Nanobody mutations at the interface with a Deinococcus PqqD family protein

The target was a PqqD family protein from Deinococcus.

Target sequence: MWEAHPEVLVTDLGDELVLMHTGSSQMFQLNGSGRVVWQALPATTRQIASTLTGAFEVEDSQAERDADTLLADLEAKNLIQRR

Starting nanobody sequence: EVQLVESGGGLVQPGGSLRLSCAASGRTSSIDIMAWYRQAPGKGRELVAGILRGGGTFYADSVKGRFTISRDNAKNTLYLQMNSLRPEDTAVYYCAAGGLPLLSGLGFYEIEFPYWGQGTLVTVSS

Predicted complex (target, then binder):
């Protein structure tokens, strides 16, 4: 189960997100589909993949790979953590 | 290719106000985000506030409600209005600028600032 890191501030631009890690002062951009993933948190990878297939025309296996990749990237930057 | 020059720093009493300016020149059409950072003596550089080309703004919790970031697109100038200043706001303030790539697919990008000014010192003291 993934959740947003408590030190992340979110600015929602409507079609994209800007994330700021207040501990590191790093900032990040998520595009519209990445925004959909972020807004599904807290969630498991499978729940996020289901959200992607519900929102976009993508196969289940591709959605799971895309979710895995994004979640790994977000975790590497300390933007999400396991519950 | 982008030059940033800060001005407006100085000595001010607690509770006072200052307005910092950052003039941008060069290839400013490539700038999608600008920000103010600060560095107090003996501490790391920290984000103060940022603004996107489209007008979206964000602030560090420590300055929210006291500082206002704005941008004059006609003058290519970034501003930081600092009100209710405290001694802990004492720092060198830096203007930073960068681009945001067009993201496709499930896009995630760390925002980078290749362009920085020289800094302007703000001292808040009695």
């Amino acid at each position: 189960m993934w959740e947003a890191h408590p030190e992340v501030l979110v600015t929602d631009l409507g079609d994209e997100l800007v994330l700021m890690h207040t501990g590191s002062s790093q900032m990040f951009q998520l595009n519209g589909s990445g925004r959909v993933v972020w807004q599904a948190l807290p969630a498991t990878t499978r729940q996020i993949a289901s959200t992607l297939t519900g929102a976009f025309e993508v196969e289940d296996s591709q959605a799971e790979r895309d979710a895995d990749t994004l979640l790994a990237d977000l975790e590497a930057k300390n933007l999400i953590q396991r519950r | 290719e982008v030059q940033l020059v800060e001005s407006g720093g100085g000595l001010v009493q607690p509770g006072g106000s200052l307005r910092l300016s950052c003039a941008a020149s060069g290839r400013t059409s490539s700038i999608d985000i600008m920000a103010w950072y600060r560095q107090a003596p003996g501490k790391g550089r920290e984000l103060v506030a940022g603004i996107l080309r489209g007008g979206g703004t964000f602030y560090a919790d420590s300055v929210k409600g006291r500082f206002t970031i704005s941008r004059d697109n006609a003058k290519n100038t970034l501003y930081l209005q600092m009100n209710s200043l405290r001694p802990e706001d004492t720092a060198v303030y830096y203007c930073a600028a960068g681009g945001l790539p067009l993201l496709s697919g499930l896009g995630f990008y760390e925002i980078e600032f290749p362009y920085w000014g020289q800094g302007t010192l703000v001292t808040v003291s009695s």

Nobody measured binding here; every structure and outcome below is a computed prediction.

The first design paired Y109F with I111V in the nanobody's CDR3 loop (numbered sequentially along the chain). Tyr109 made a backbone hydrogen bond with the target's Gln29, while Ile111 made one with Met27 and rested against Met27, Phe28 and Gln29. The pair was predicted to diminish binding sharply. No reliable placement of the nanobody emerged, and with both mutations made together, neither could be singled out. The starting sequence remained the reference, the best design so far.

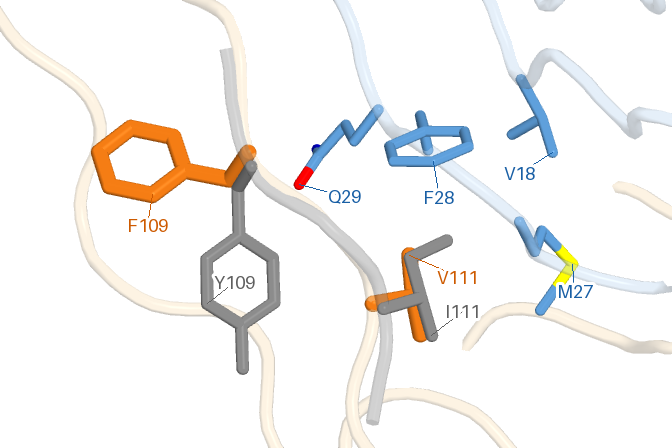
Y109F and I111V near target Val18, Met27, Phe28 and Gln29, with old side chains in gray, new ones in orange and target residues in blue. These views use one predicted model apiece and draw its polar contacts as dashes; the discussion ignores those that don't recur across predictions.

L100I rearranged a CDR3 leucine that only grazed the target's Gln29. Predicted binding was essentially unchanged. Ile100 grazed the same residue, although the nanobody's Leu52 lost touch with target Leu13. So marginal a contact probably did little to distinguish the two isomers, and Leu100 stayed.

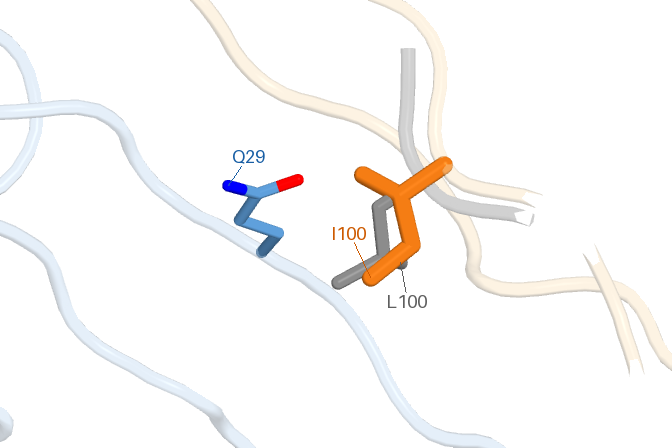
L100I beside the target's Gln29.

The next design combined L102P and Y109F in CDR3. Leu102 had no lasting contact with the target, and Tyr109 had its backbone bond to Gln29. The modelled interface deteriorated. Pro102 also stayed clear of the target, and Phe109 kept the bond and leaned on Gln29, but neighboring contacts shifted: the nanobody's Gly105, for example, lost its hydrogen bond to target Asn31. Proline may have reshaped the loop, though it was never tried alone.

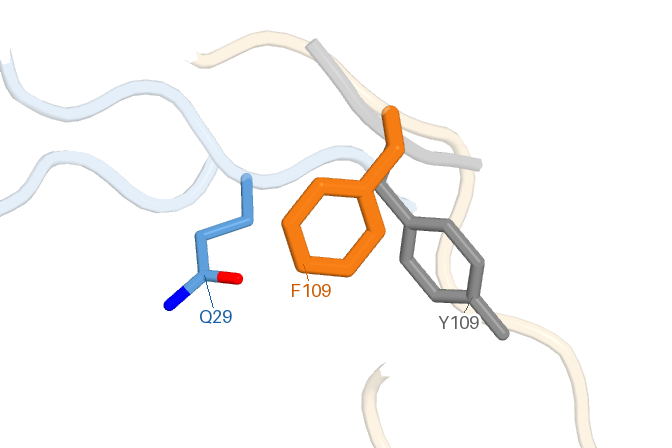
Y109F beside the target's Gln29.

Y109F was then paired with S104G, which removed a CDR3 side chain that brushed the target's Asn31. This combination was computed to be unfavorable. Gly104 made no consistent contact and Phe109 held its backbone bond. The nanobody's Gly105 lost hydrogen bonds to target Asn31 and Ser33, while Leu106 gained them with Ser33 and Gly34. Another glycine may have loosened the turn, but its share of the effect was not isolated.

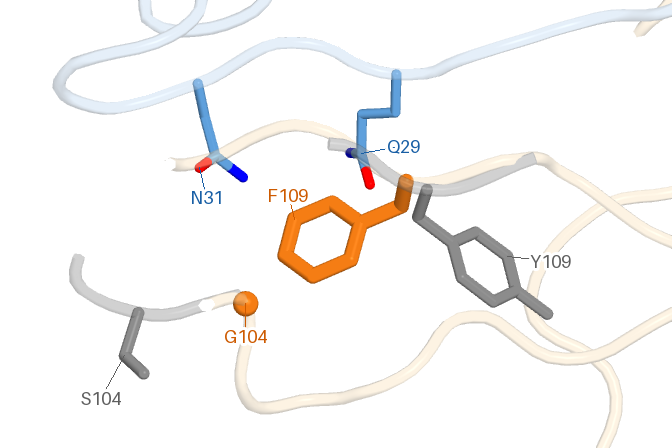
S104G and Y109F with target Gln29 and Asn31.

In CDR2, G56N added a side chain where glycine had only skimmed the target's Leu13. The mutation was predicted to boost binding. Asn56 settled against Leu13, suggesting that a small polar side chain could make use of this target loop in a way glycine could not. This design became the reference.

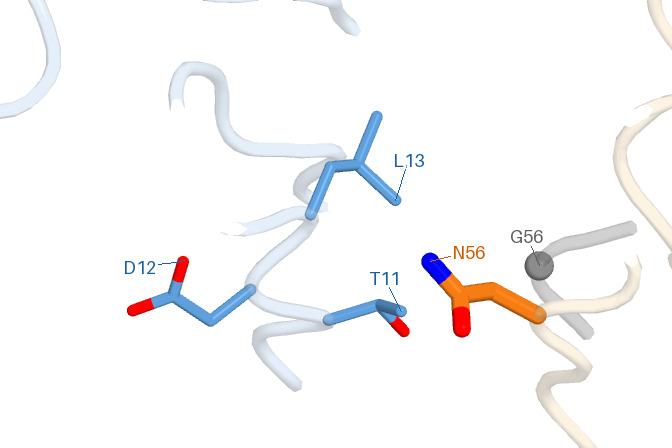
G56N near target Thr11, Asp12 and Leu13.

L106P replaced a CDR3 leucine nestled among the target's Ser33, Val37, Leu52, Asp66 and Leu70. The modelled interface deteriorated. Pro106 retained only the contact with Ser33. With the rest of the loop as it stood, the compact ring apparently could not reach the surface that leucine had covered.

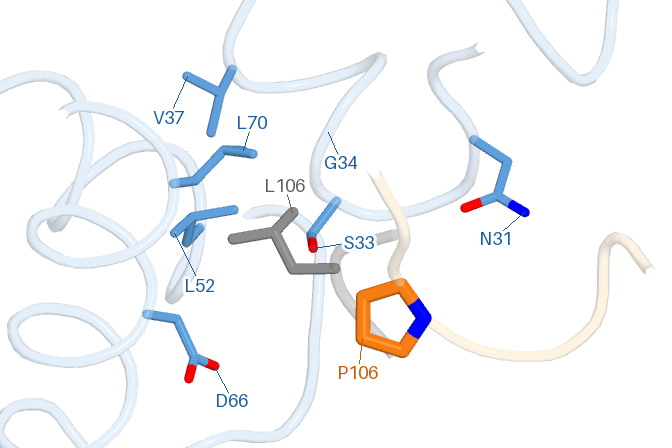
L106P among target residues including Ser33, Val37, Leu52, Asp66 and Leu70.

F108I altered the CDR3 residue that occupied a largely hydrophobic pocket formed by the target's Phe28, Leu30, Leu70, Asp73, Leu74, Lys77 and Leu79. It was computed to be strongly unfavorable. Ile108 fell short of Leu70 and Leu79, and the nanobody's Leu103 and Gly105 lost backbone hydrogen bonds to target Asn31 and Ser33. In this version of the loop, the smaller, branched side chain seemed to unsettle its neighbors too.

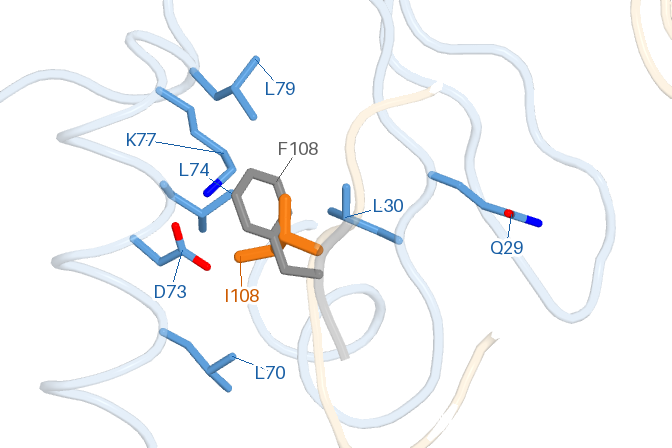
F108I with target residues including Leu30, Leu70, Leu74 and Leu79.

I111S put a small polar residue in place of the isoleucine lying along the target strand from Met27 to Gln29. Predicted binding diminished steeply. The nanobody no longer had a dependable position on the target, so no new contacts could be assigned. Isoleucine favors an extended backbone and offers a nonpolar surface, and both probably supported the pairing with this strand.

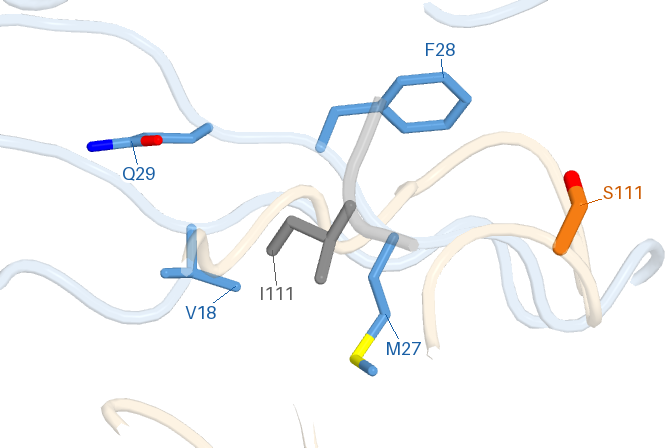
I111S laid onto the earlier design's pose, with target Val18, Met27, Phe28 and Gln29.

P101I exchanged a CDR3 proline that made only glancing contact with the target's Gln29. The modelled interface improved. Ile101 had no persistent contact of its own, but the nanobody's Leu103 moved from target Gln29 to Phe28 and Lys77, and Asn56 gained a hydrogen bond to target Glu16. The benefit was probably indirect, with the loop resettling once proline's constraint was gone. P101I joined G56N in the reference.

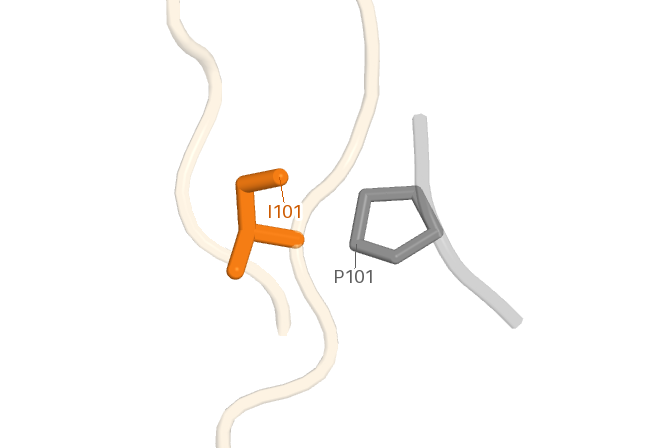
P101I, with the old nanobody laid onto the new pose and no target residue near enough to draw.

F108L returned to the pocket, where Phe108 still touched the same target residues, from Phe28 and Leu30 across to Leu79. The mutation was computed to be neutral. Leu108 kept Phe28, Leu30, Asp73 and Leu74 while giving up Leu70, Lys77 and Leu79. An aromatic ring therefore seemed dispensable in this setting, given another hydrophobic occupant. The reference kept Phe108.

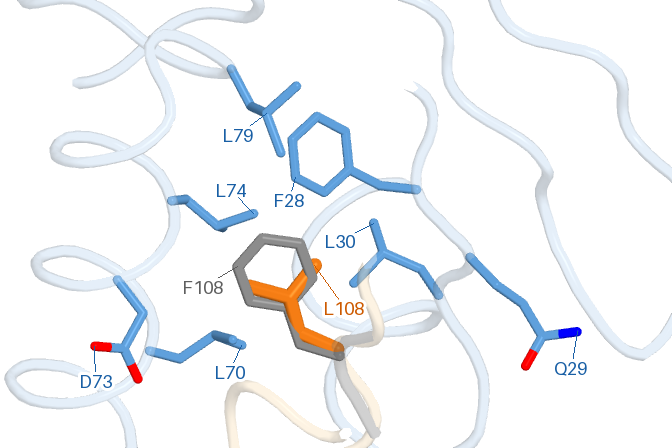
F108L with target residues including Phe28, Leu30, Leu70 and Leu74.

Y109F was next made alone, removing the hydroxyl from the tyrosine whose backbone paired with the target's Gln29. Predicted binding held steady, and Tyr109 was retained. Phe109 made the same backbone bond, which needs no hydroxyl. This cast suspicion on I111V, L102P and S104G in the earlier pairs, although the reference had changed since then.

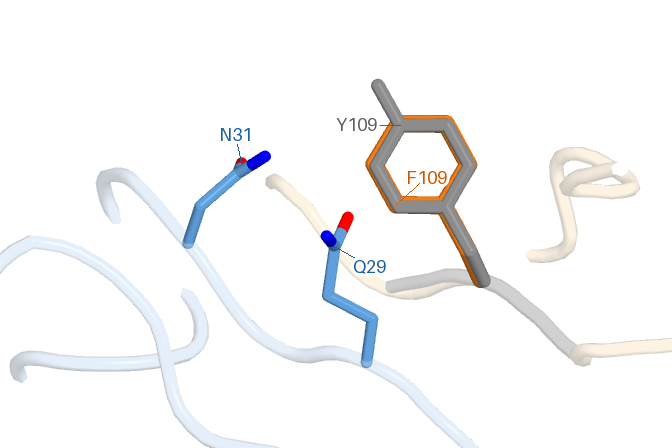
Y109F near target Gln29 and Asn31.

Y109T placed a short, branched side chain at that same position opposite the target's Gln29. It was predicted to diminish binding. Thr109 kept the backbone pairing and even added hydrogen bonds to Gln29, but the nanobody's Leu100 came away from Gln29 and Leu106 from target Ser33. The ring shared by tyrosine and phenylalanine may have supported the loop in a way that extra hydrogen bonds could not replace.

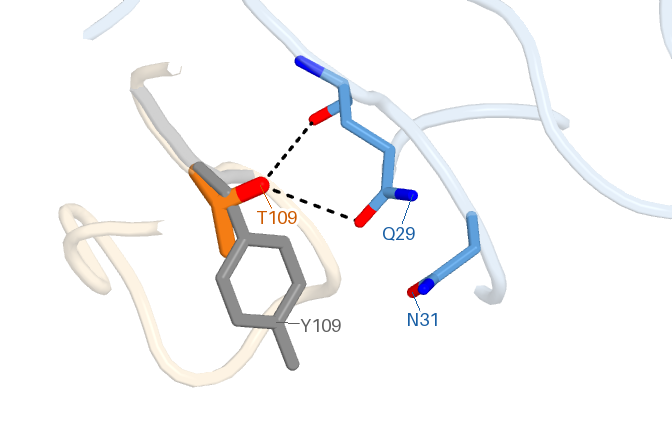
Y109T near target Gln29 and Asn31.

L103A and E110D shortened two CDR3 side chains together. Leu103 lay against the target's Phe28 and Lys77, while Glu110 touched Phe28, hydrogen-bonded to Gln26 and formed a salt bridge with Lys77. The design was computed to be unfavorable. Ala103 merely brushed target Asp73, and Asp110 kept Phe28 and the salt bridge but lost Gln26. Reduced reach at either position could have been responsible, despite new contacts between the nanobody's Ser104 and Asp73.

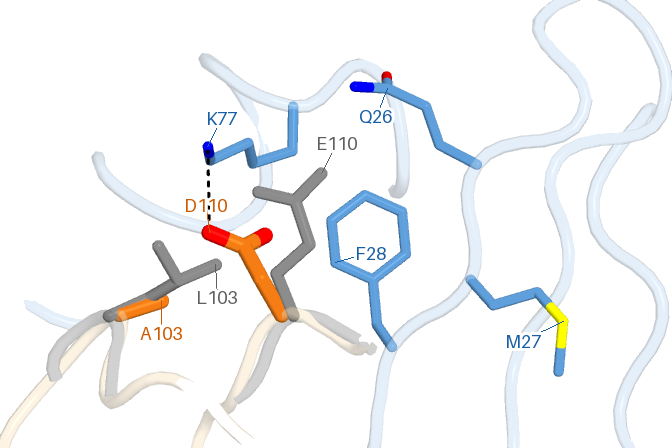
L103A and E110D with target Gln26, Met27, Phe28 and Lys77.

The following design combined L106P and F108I. In the reference, Leu106 touched the target's Ser33, Asp66 and Leu70 and made a backbone bond with Gly34, while Phe108 filled its pocket. Together the mutations were predicted to boost binding, and both were carried forward. Pro106 preserved all of those leucine contacts, and Ile108 sat against Leu30, Leu70, Asp73 and Leu74. The nanobody's Leu103 shifted from target Phe28 to Asp73, which also gained hydrogen bonds from the backbones of Ser104 and Gly105.

Each mutation had been unfavorable alone, but that was before P101I. The smaller residues may have jointly let the turn settle against the helix bearing Asp73, or Ile101 may have changed what the loop could accommodate. These designs did not separate the two explanations.

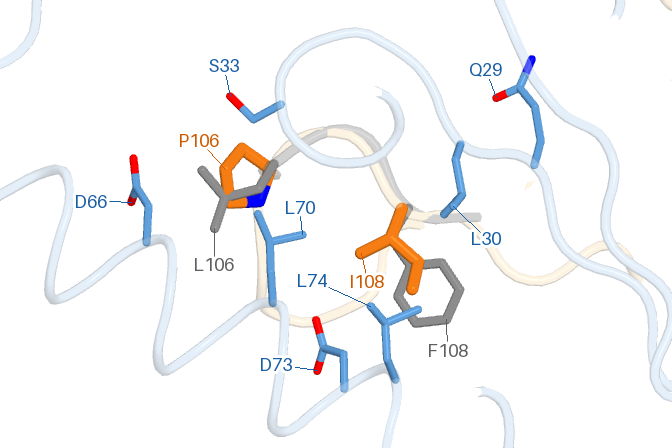
L106P and F108I with target residues including Leu30, Ser33, Asp66, Leu70 and Asp73.

I108Y introduced a ring with a polar tip where isoleucine contacted the target's Leu30, Leu70, Asp73 and Leu74. The modelled interface deteriorated markedly. Tyr108 reached Leu79 and hydrogen-bonded to Asp73, but the nanobody's Ser104 and Gly105 lost their backbone bonds to that aspartate. The bulkier residue probably disturbed the turn's fit against the helix.

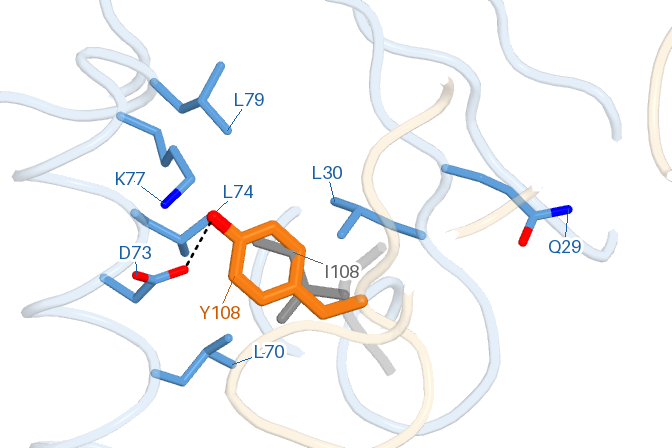
I108Y with target residues including Leu30, Leu70, Asp73, Leu74 and Leu79.

I111Y enlarged the residue that paired with the backbone of target Met27 and rested on Met27 and Phe28. It was computed to be unfavorable. Tyr111 kept those contacts and added packing and a hydrogen bond with Gln29, while the nanobody's Asn56 lost its bond to target Glu16. Making room for the ring may have shifted the nanobody at CDR2's expense.

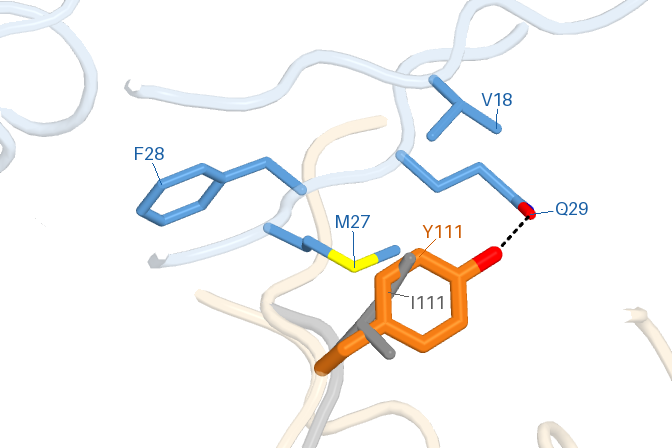
I111Y beside target Val18, Met27, Phe28 and Gln29.

F58Y added a hydroxyl to the CDR2 phenylalanine lying on the target's Thr11, Val18 and Met27. The mutation was predicted to diminish binding greatly. Tyr58 touched the same residues, and the bond from the nanobody's Asn56 to target Glu16 disappeared. A hydroxyl may be costly on this mostly nonpolar patch, but the contacts did not explain the size of the effect.

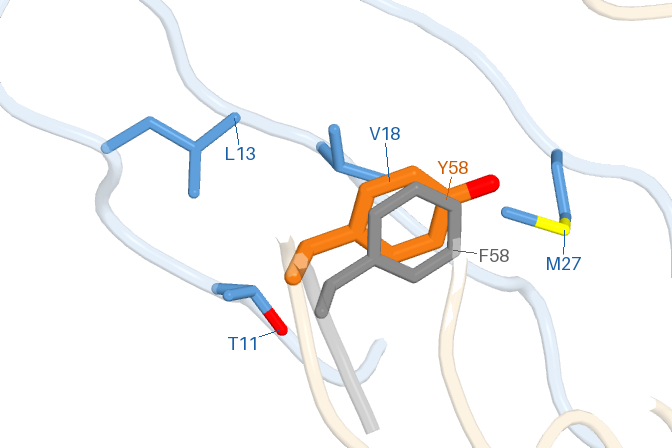
F58Y with target Thr11, Leu13, Val18 and Met27.

N56V swapped in a nonpolar side chain for the asparagine that touched the target's Leu13 and hydrogen-bonded to Glu16. It was computed to be highly unfavorable. Val56 still met Leu13 but could not make the hydrogen bond, and the nanobody's Phe58 lost contact with target Thr11. An amide probably suited this acidic target loop better than a purely hydrophobic group.

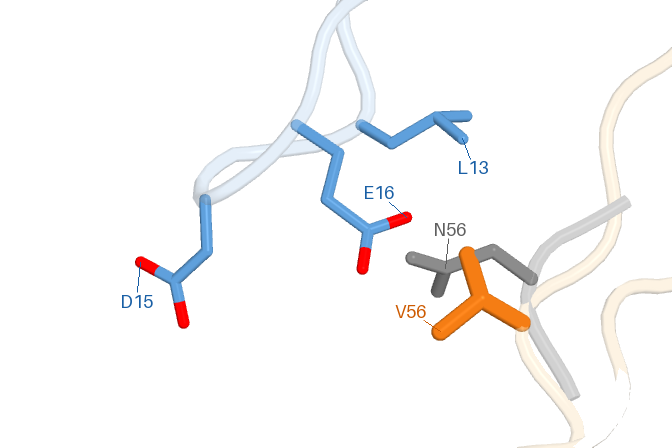
N56V near target Leu13, Asp15 and Glu16.

G99L added a side chain near the start of CDR3, where glycine had no regular contact with the target. The modelled interface improved, and this design became the reference. Leu99 made no stable contact either, though the nanobody's Ile111 regained its packing against target Gln29. Leucine may have steadied the loop, but the contacts offered little explanation.

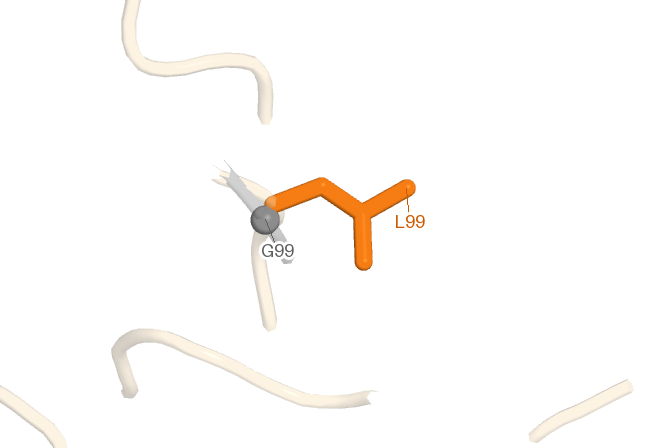
G99L, with no target residue close enough to be shown.

That design was the best overall. It carried G56N, G99L, P101I, L106P and F108I, had a confidently modelled interface, and was predicted to bind far better than the starting nanobody.

Final nanobody sequence: EVQLVESGGGLVQPGGSLRLSCAASGRTSSIDIMAWYRQAPGKGRELVAGILRGGNTFYADSVKGRFTISRDNAKNTLYLQMNSLRPEDTAVYYCAAGLLILLSGPGIYEIEFPYWGQGTLVTVSS

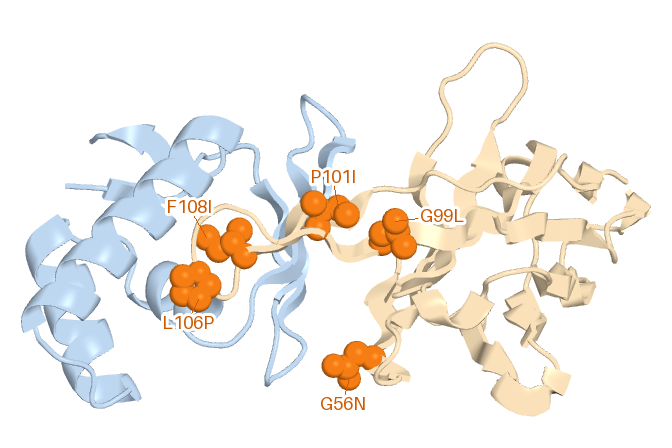
The whole final complex, with the target in pale blue, the nanobody in pale orange and the side chains that differ from the start as orange spheres.

Against this target, the predictions favored a CDR3 whose backbone paired with the target's Met27, Gln29 and Asn31 through nanobody positions 111, 109 and 107. Along that stretch they preferred isoleucine at 111 and an aromatic ring at 109, with Glu110 reaching target Gln26 and Lys77. Position 108 called for a hydrophobic side chain against target Leu30, Leu70 and Leu74, matched to the surrounding loop. The best combination was Ile108 with Pro106, in a turn that offered backbone hydrogen bonds to target Asp73. Leu99 and Ile101 appeared to help indirectly. In CDR2, the predictions favored asparagine at 56, beside target Leu13 and Glu16, and phenylalanine at 58, over Thr11, Val18 and Met27.

They disfavored tyrosine at nanobody positions 58, 108 and 111, serine at 111, threonine at 109, valine at 56, and shortening 103 and 110 together. Extra hydrogen bonds did not raise predicted binding in the tyrosine and threonine variants that lost contacts elsewhere, and positions 106 and 108 were best judged together with the rest of their loop.